Mutating a minibinder against a bacterial DUF2241 protein

The target was a bacterial DUF2241 domain-containing protein.

Target sequence: MPGETDLARMLATLDVVQRPGRFAFVTGEWPTLAADAAATIHEDEGPTYVVTTEQADAAGAPVDFEAAWLTLTVHSALEAVGLTAAFSAVLGEAGIPCNVLAGYHHDHLLVPADRADEAVSVLRSLAG

Starting minibinder: SIRELERRYRALRRELEALYEEYGGSAEELYERKLAALDREFEAYERSGDEDLLEAVVRRAKVYVRIMEIVAEAAQ

Folding the sequences together gives this model.
Amino acid sequence: MPGETDLARMLATLDVVQRPGRFAFVTGEWPTLAADAAATIHEDEGPTYVVTTEQADAAGAPVDFEAAWLTLTVHSALEAVGLTAAFSAVLGEAGIPCNVLAGYHHDHLLVPADRADEAVSVLRSLAG
Amino acid sequence: SIRELERRYRALRRELEALYEEYGGSAEELYERKLAALDREFEAYERSGDEDLLEAVVRRAKVYVRIMEIVAEAAQ
């Protein structure tokens, strides 16, 4: 089966959904965040929590980057090649920072909250 | 200069078309969408004479060539 067909089909059908709210990346010992974080990454320096800005504020955690959470609706295979390169290329051309979280079912992108509408438009251009 | 940008645009568009002809296969619709989008954007430049629009379409053509190179590589 040609790998080109799978990637081309994923790009042709790609759409984007924005999760409500604003999100932050925080690190350190935040017991109230650990249970409810939308994502957690365990790093040698300590955990990274991805939480809403409301959660961070309630915990007293500093917020210095406010993000919009975008989810790519395509169900990419774990062995798929090129999808990350493709969406990184279009966001890079637009000068939009992109923080990728690979979920079991979907790729998720955290972009600056004030660039969310532009990022959605740019990502949808992959299908166009 | 405008002449240099136009020449570069035409070279990038030819490169995208060559990728389409060599590697199109089941990606044919995606290549066609990209070529059509570039044609619309270049026409908007031609109508206005706005050099900023020309710079933008050159930049987009570079990205489209890169995207479709990625698609072609994934097929191999």
């Amino acid at each position: 089966m040609p790998g080109e067909t799978d990637l081309a089909r994923m790009l042709a059908t790609l759409d984007v959904v924005q999760r409500p709210g604003r999100f932050a990346f925080v690190t350190g010992e935040w017991p109230t965040l650990a249970a409810d974080a939308a994502a957690t990454i365990h790093e040698d320096e300590g955990p990274t929590y991805v939480v809403t800005t409301e959660q961070a504020d309630a915990a007293g955690a500093p917020v210095d980057f406010e993000a919009a959470w975008l989810t790519l609706t395509v169900h990419s295979a774990l062995e798929a090649v090129g999808l990350t390169a493709a969406f990184s290329a279009v966001l890079g051309e637009a000068g939009i920072p992109c923080n990728v979280l690979a979920g079991y079912h979907h790729d998720h992108l955290l972009v600056p909250a004030d660039r969310a509408d532009e990022a959605v438009s740019v990502l949808r251009s992959l299908a166009g | 200069s405008i002449r240099e940008l136009e020449r570069r645009y035409r070279a990038l568009r030819r490169e995208l078309e060559a990728l389409y002809e060599e590697y199109g296969g089941s990606a044919e619709e995606l290549y066609e969408r990209k070529l059509a989008a570039l044609d619309r954007e270049f026409e908007a430049y031609e109508r206005s004479g706005d050099e900023d629009l020309l710079e933008a379409v050159v930049r987009r053509a570079k990205v489209y060539v890169r995207i479709m190179e990625i698609v072609a590589e994934a097929a191999q």

Every structure and effect described here rests on a model's prediction of the interface, and none was measured.

The first variant combined the binder mutations S26N and I70W, which were predicted to be detrimental to binding. Binder S26, in a loop, had only grazed target R9, while I70, on helix 3, had rested against target G82 and A85. Tryptophan may have been too bulky so near the target backbone, but the variant could not be placed reliably, and neither mutation was tested alone. The starting design remained the baseline.

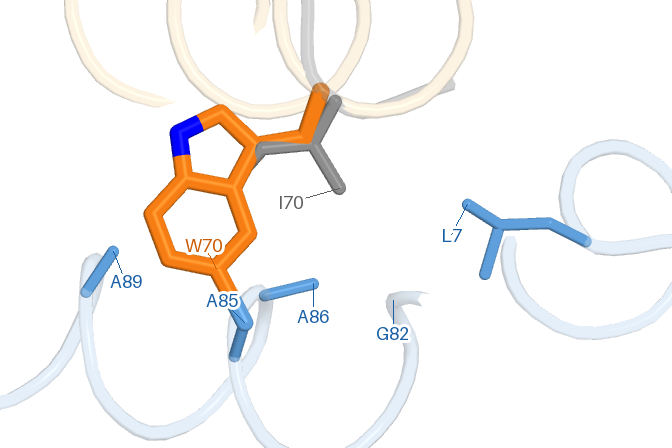
I70W beside target L7, G82, A85, A86 and A89, with the old side chain gray, the new one orange and target residues blue. The close-ups each come from a single predicted structure, whose polar contacts are dashed; the text follows the consensus of the predictions, so the two can differ.

Grafting L30M and A75M onto the baseline loosened its predicted grip. Binder L30, on helix 2, had nestled among target L11, A12 and A127, whereas A75 had no lasting contact. No dependable pose emerged. Branched leucine may fit that nonpolar patch better than methionine, though A75M could also have contributed. Both mutations were dropped.

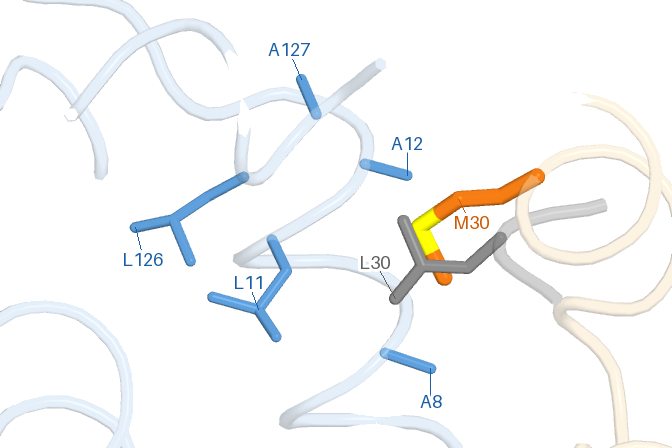
L30M laid onto the earlier pose, with target A8, L11, A12, L126 and A127.

In the Y64R variant, predicted recognition of the target was greatly improved. The tyrosine, on helix 3, had made no consistent contact, but arginine formed a hydrogen bond to the backbone of target G128. Its long, flexible side chain and positively charged tip probably suited the exposed oxygens at that end of the target chain. This variant became the baseline.

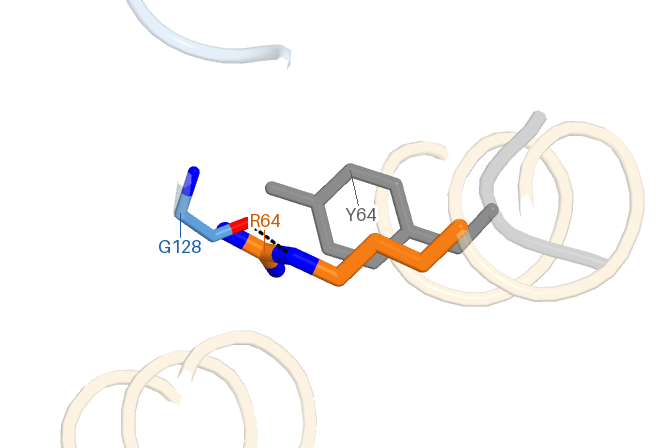
Y64R with target G128.

Applied to this baseline, R33L was predicted to be highly detrimental to binding. Binder R33, on helix 2, had hydrogen-bonded to the backbone of target A12 and A127 and leaned on G128. A leucine side chain cannot donate hydrogen bonds, which may be why the variant found no convincing pose. R33 stayed.

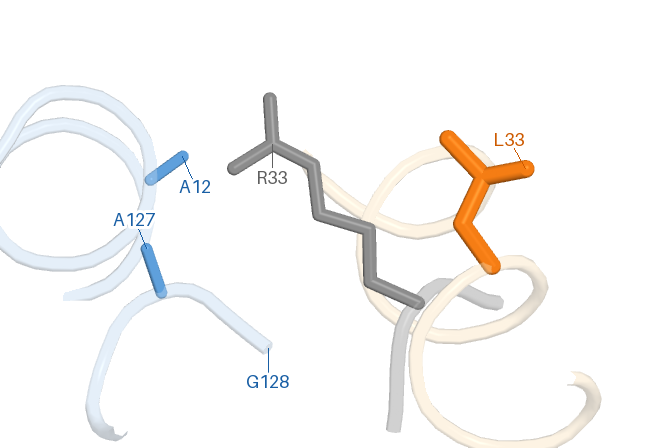
R33L laid onto the earlier pose, with target A12, A127 and G128.

Adding E41D, L53A and V63I together improved the modelled grip. Binder positions 41 and 53 made no sustained contact before or after. On helix 3, V63 had lain against target V90 and E93, and the slightly larger isoleucine also reached A89. That extra packing is a plausible source of the gain, although it was not isolated. All three mutations were carried forward.

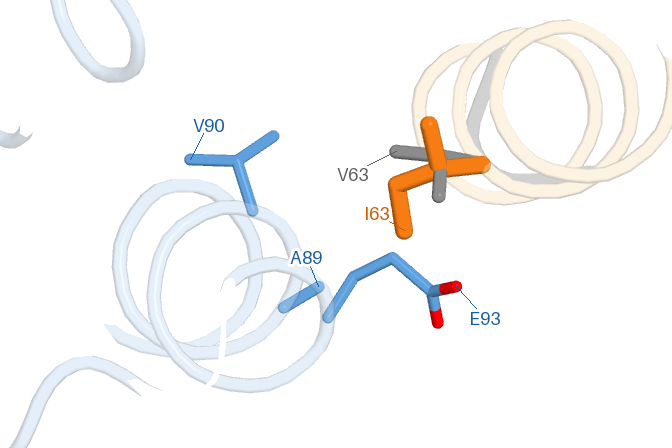
V63I with target A89, V90 and E93.

With S26E and K34Y, computed recognition was better than in the baseline. On helix 2, binder K34 had hydrogen-bonded to the backbone of target L126 and G128 and packed against G128. Tyrosine kept the bond to L126 and packed against both residues. Elsewhere, binder L30 gained contact with target A12, and binder R64 gained a hydrogen bond to the backbone of target S125.

Binder S26 had brushed target D6, so glutamate put a negative charge near another, normally an unfavorable arrangement. It would be tempting to credit the aromatic ring alone, but a paired change cannot establish that. Both mutations entered the baseline.

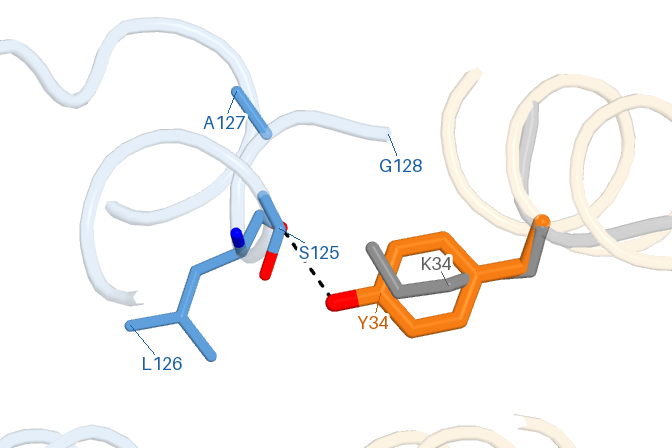
K34Y with target S125, L126, A127 and G128.

The pair R59M and I63T was predicted to harm binding severely. On helix 3, methionine packed against target E93, which binder R59 had only skimmed. Threonine at 63 still met target V90 and E93 but lost A89. A smaller, polar side chain probably suited this largely nonpolar spot poorly, though removing a positive charge near E93 may also have mattered. The baseline was kept.

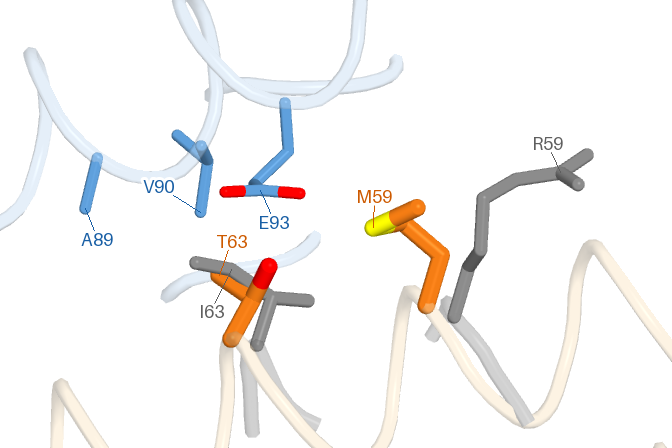
I63T and R59M with target A89, V90 and E93.

Grafting I63L, R64E and I70L onto the baseline greatly loosened its expected grip. The variant had no trustworthy pose, so only the old contacts offered clues. Glutamate could not replace the hydrogen bond that binder R64 donated to the backbone of target S125. The leucines also altered the shapes fitted against target A89, V90 and E93 at position 63, and G82 and A85 at position 70. The loss could not be divided among the mutations, and none was retained.

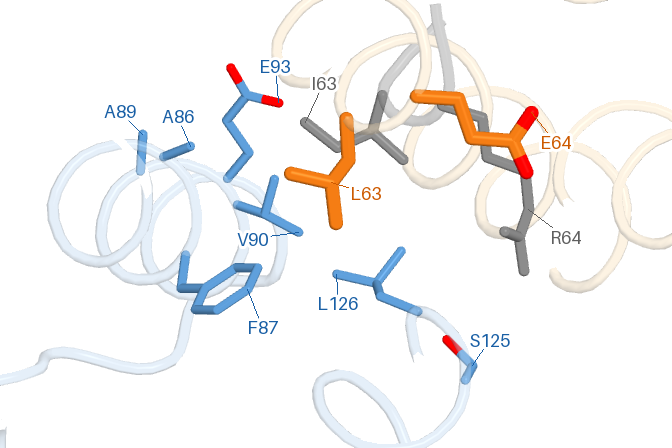
I63L and R64E with target A86, F87, A89, V90, E93, S125 and L126.

In the variant carrying R33E and I63G, predicted recognition was far poorer. The binder adopted a different pose, in which E33 had none of arginine's bonds to target A12 and A127. G63 left the patch around target V90 and only grazed S125 and L126. Losing a polar anchor and a packing side chain together probably explained the result, and glycine also tends to destabilize helices. The variant was set aside.

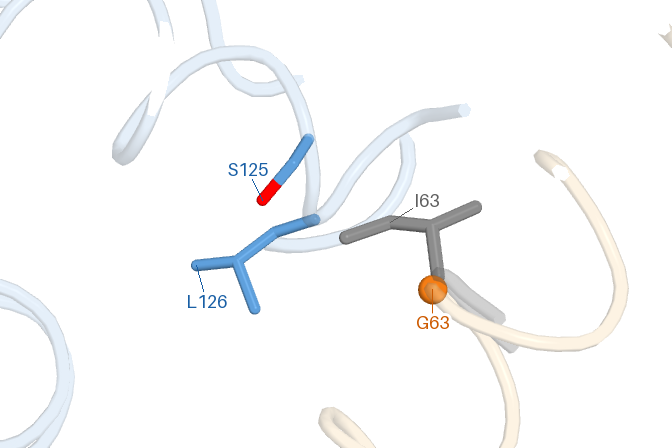
I63G with target S125 and L126, the old binder laid onto the new pose.

On its own, A27S was predicted to be roughly neutral for binding. This binder loop residue made only glancing contact with target A8 as either alanine or serine, so the added hydroxyl apparently had little to offer. The baseline kept A27.

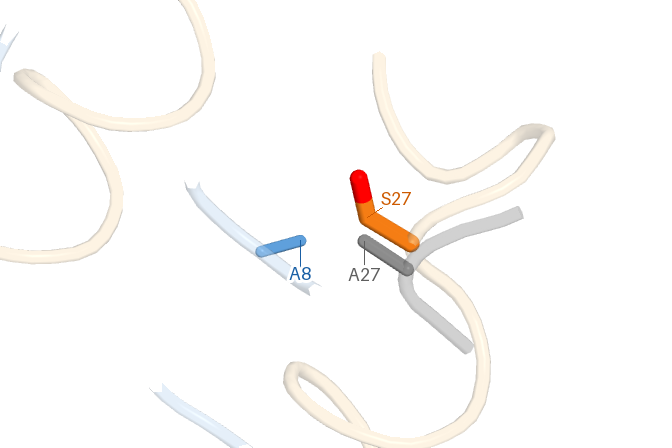
A27S with target A8.

Introducing R66I loosened the computed grip. Binder R66, on helix 3, had no persistent contact with the target, and isoleucine merely brushed target A89. These contacts did not explain the loss. The arginine was retained.

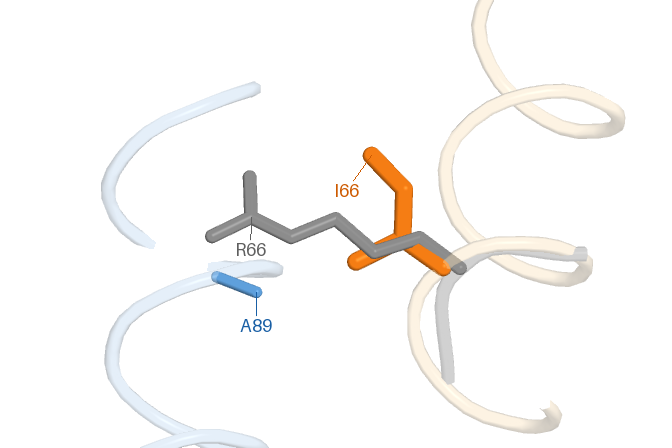
R66I with target A89.

With E26N, R33L and I67M, modelled recognition was poorer than in the baseline. Binder I67, on helix 3, had sat against target A86, V90 and L126, and methionine extended that set to L11 and F87. However, L33 touched target G128 without arginine's hydrogen bonds, and N26 had no regular partner.

The pose also shifted. Binder A37, R60 and I63 gained contact with target G128, S125 and V122, respectively, while binder L30 lost target A12 and A127, and I63 lost A89. The new packing apparently did not repay what was given up, and the baseline stood.

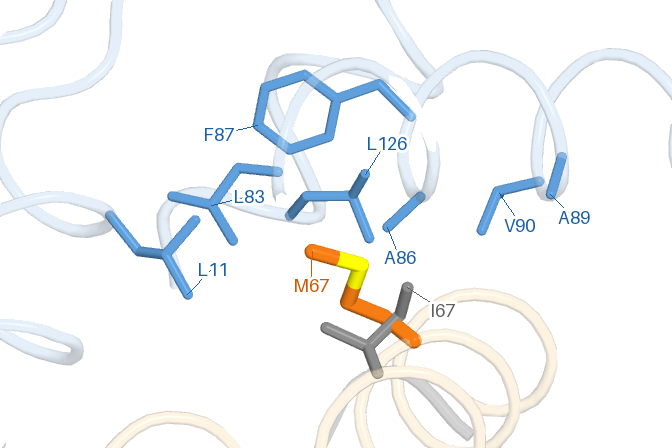
I67M with target L11, L83, A86, F87, A89, V90 and L126.

Applied together, E26D, A27L and I67A were predicted to be detrimental to binding. In the binder loop, D26 skimmed target A8 and L27 made no stable contact. Alanine at 67 gave up isoleucine's packing and scarcely reached target L11 and L126, probably leaving a hydrophobic space underfilled. Other contacts rearranged too: binder L30 lost target A127, and binder I63 exchanged target A89 for V122. The loop mutations may have shared the blame, and all three were discarded.

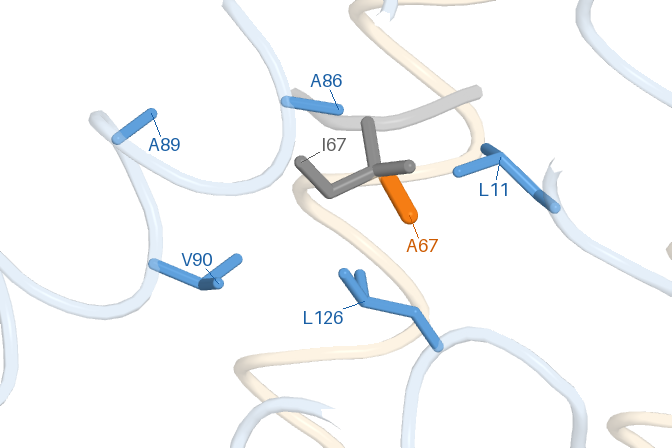
I67A with target L11, A86, A89, V90 and L126.

Grafting V71Y onto the baseline sharply weakened its predicted grip. Binder V71, on helix 3, had fitted against target L7 and A8, and the tyrosine variant could not be positioned with confidence. The ring was probably too large for a space suited to valine, which stayed.

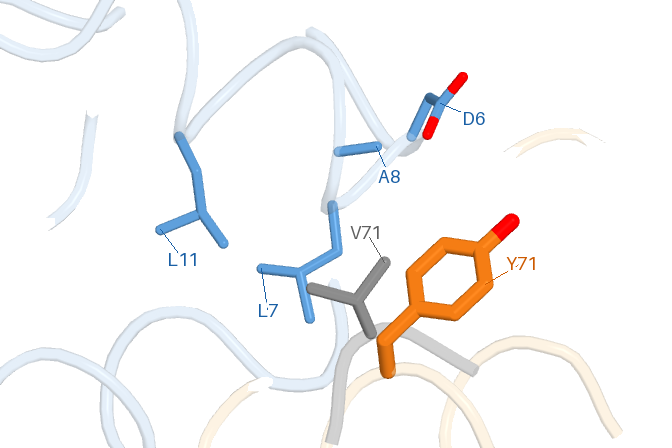
V71Y with target D6, L7, A8 and L11.

In the E26L variant, computed recognition was far poorer. Leucine removed the like-charge pairing with target D6 and lightly touched target A8, so the contacts did not account for the drop. This single mutation showed that an apparently awkward charge can still be preferred to a hydrophobic replacement. E26 was kept.

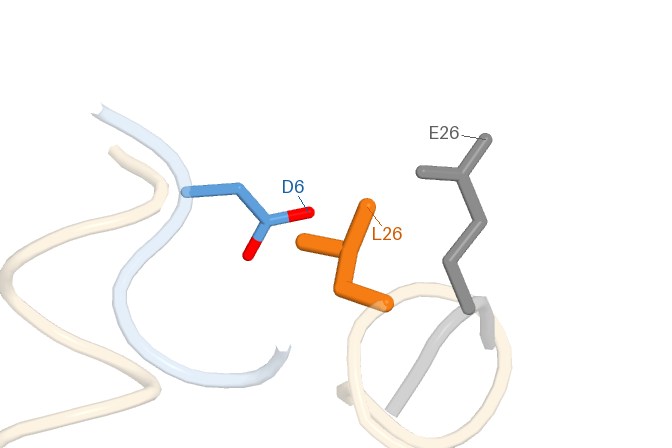
E26L with target D6.

Applied to the baseline, R64W was predicted to be detrimental to binding. Tryptophan preserved the hydrogen bond to the backbone of target S125 and added packing against G128, but binder I63 lost contact with target E93. Arginine's advantage may therefore have involved its charge or flexibility as well as its hydrogen bond. The mutation was not adopted.

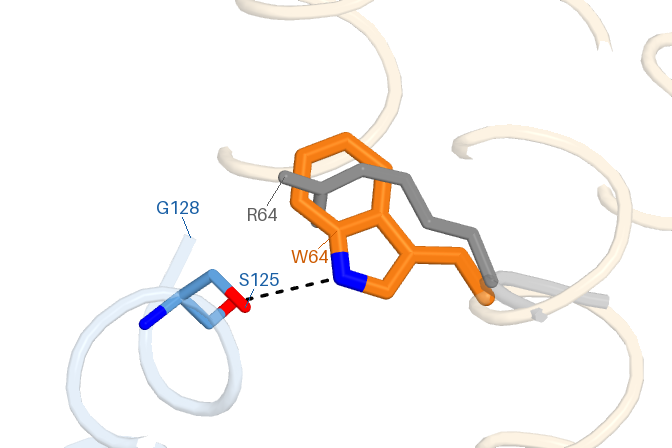
R64W with target S125 and G128.

The best design overall carried S26E, K34Y, E41D, L53A, V63I and Y64R. It was predicted to bind far better than the starting minibinder, and its interface was modelled with confidence.

Final minibinder: SIRELERRYRALRRELEALYEEYGGEAEELYERYLAALDRDFEAYERSGDEDALEAVVRRAKIRVRIMEIVAEAAQ

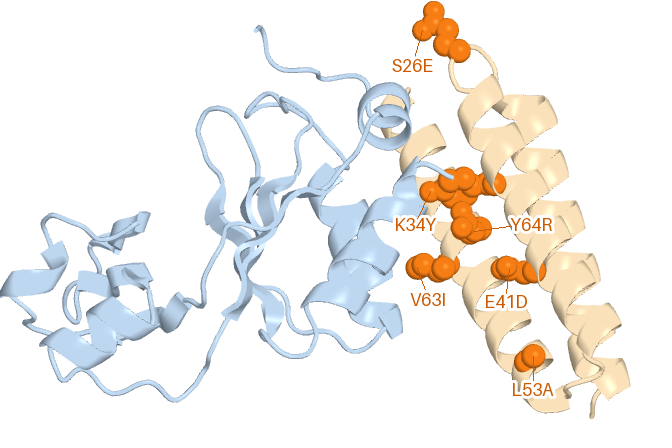
The final complex, with the target pale blue, the binder pale orange and side chains that differ from the start as orange spheres.

Against this target, the predictions favored hydrogen-bond donors facing exposed backbone. Binder R33 engaged target A12 and A127, R64 engaged S125, and Y34 engaged L126. Single mutations supported both arginines, whereas the tyrosine arrived together with E26. That loop glutamate was itself strongly preferred to leucine, for reasons the contacts left unclear.

The predictions also favored aliphatic side chains of matching size for the packing: binder L30 against target A8, L11, A12 and A127; I63 against A89, V90 and E93; I67 against A86, V90 and L126; I70 against G82 and A85; and V71 and A74 against L7. They argued against replacing the arginines at 33 and 64, and against isoleucine at 66 or a bulky ring at 71. Less certainly, because the evidence came from combined mutations, they also disfavored acidic residues at 33 or 64, small or polar residues at 63, alanine at 67 and tryptophan at 70.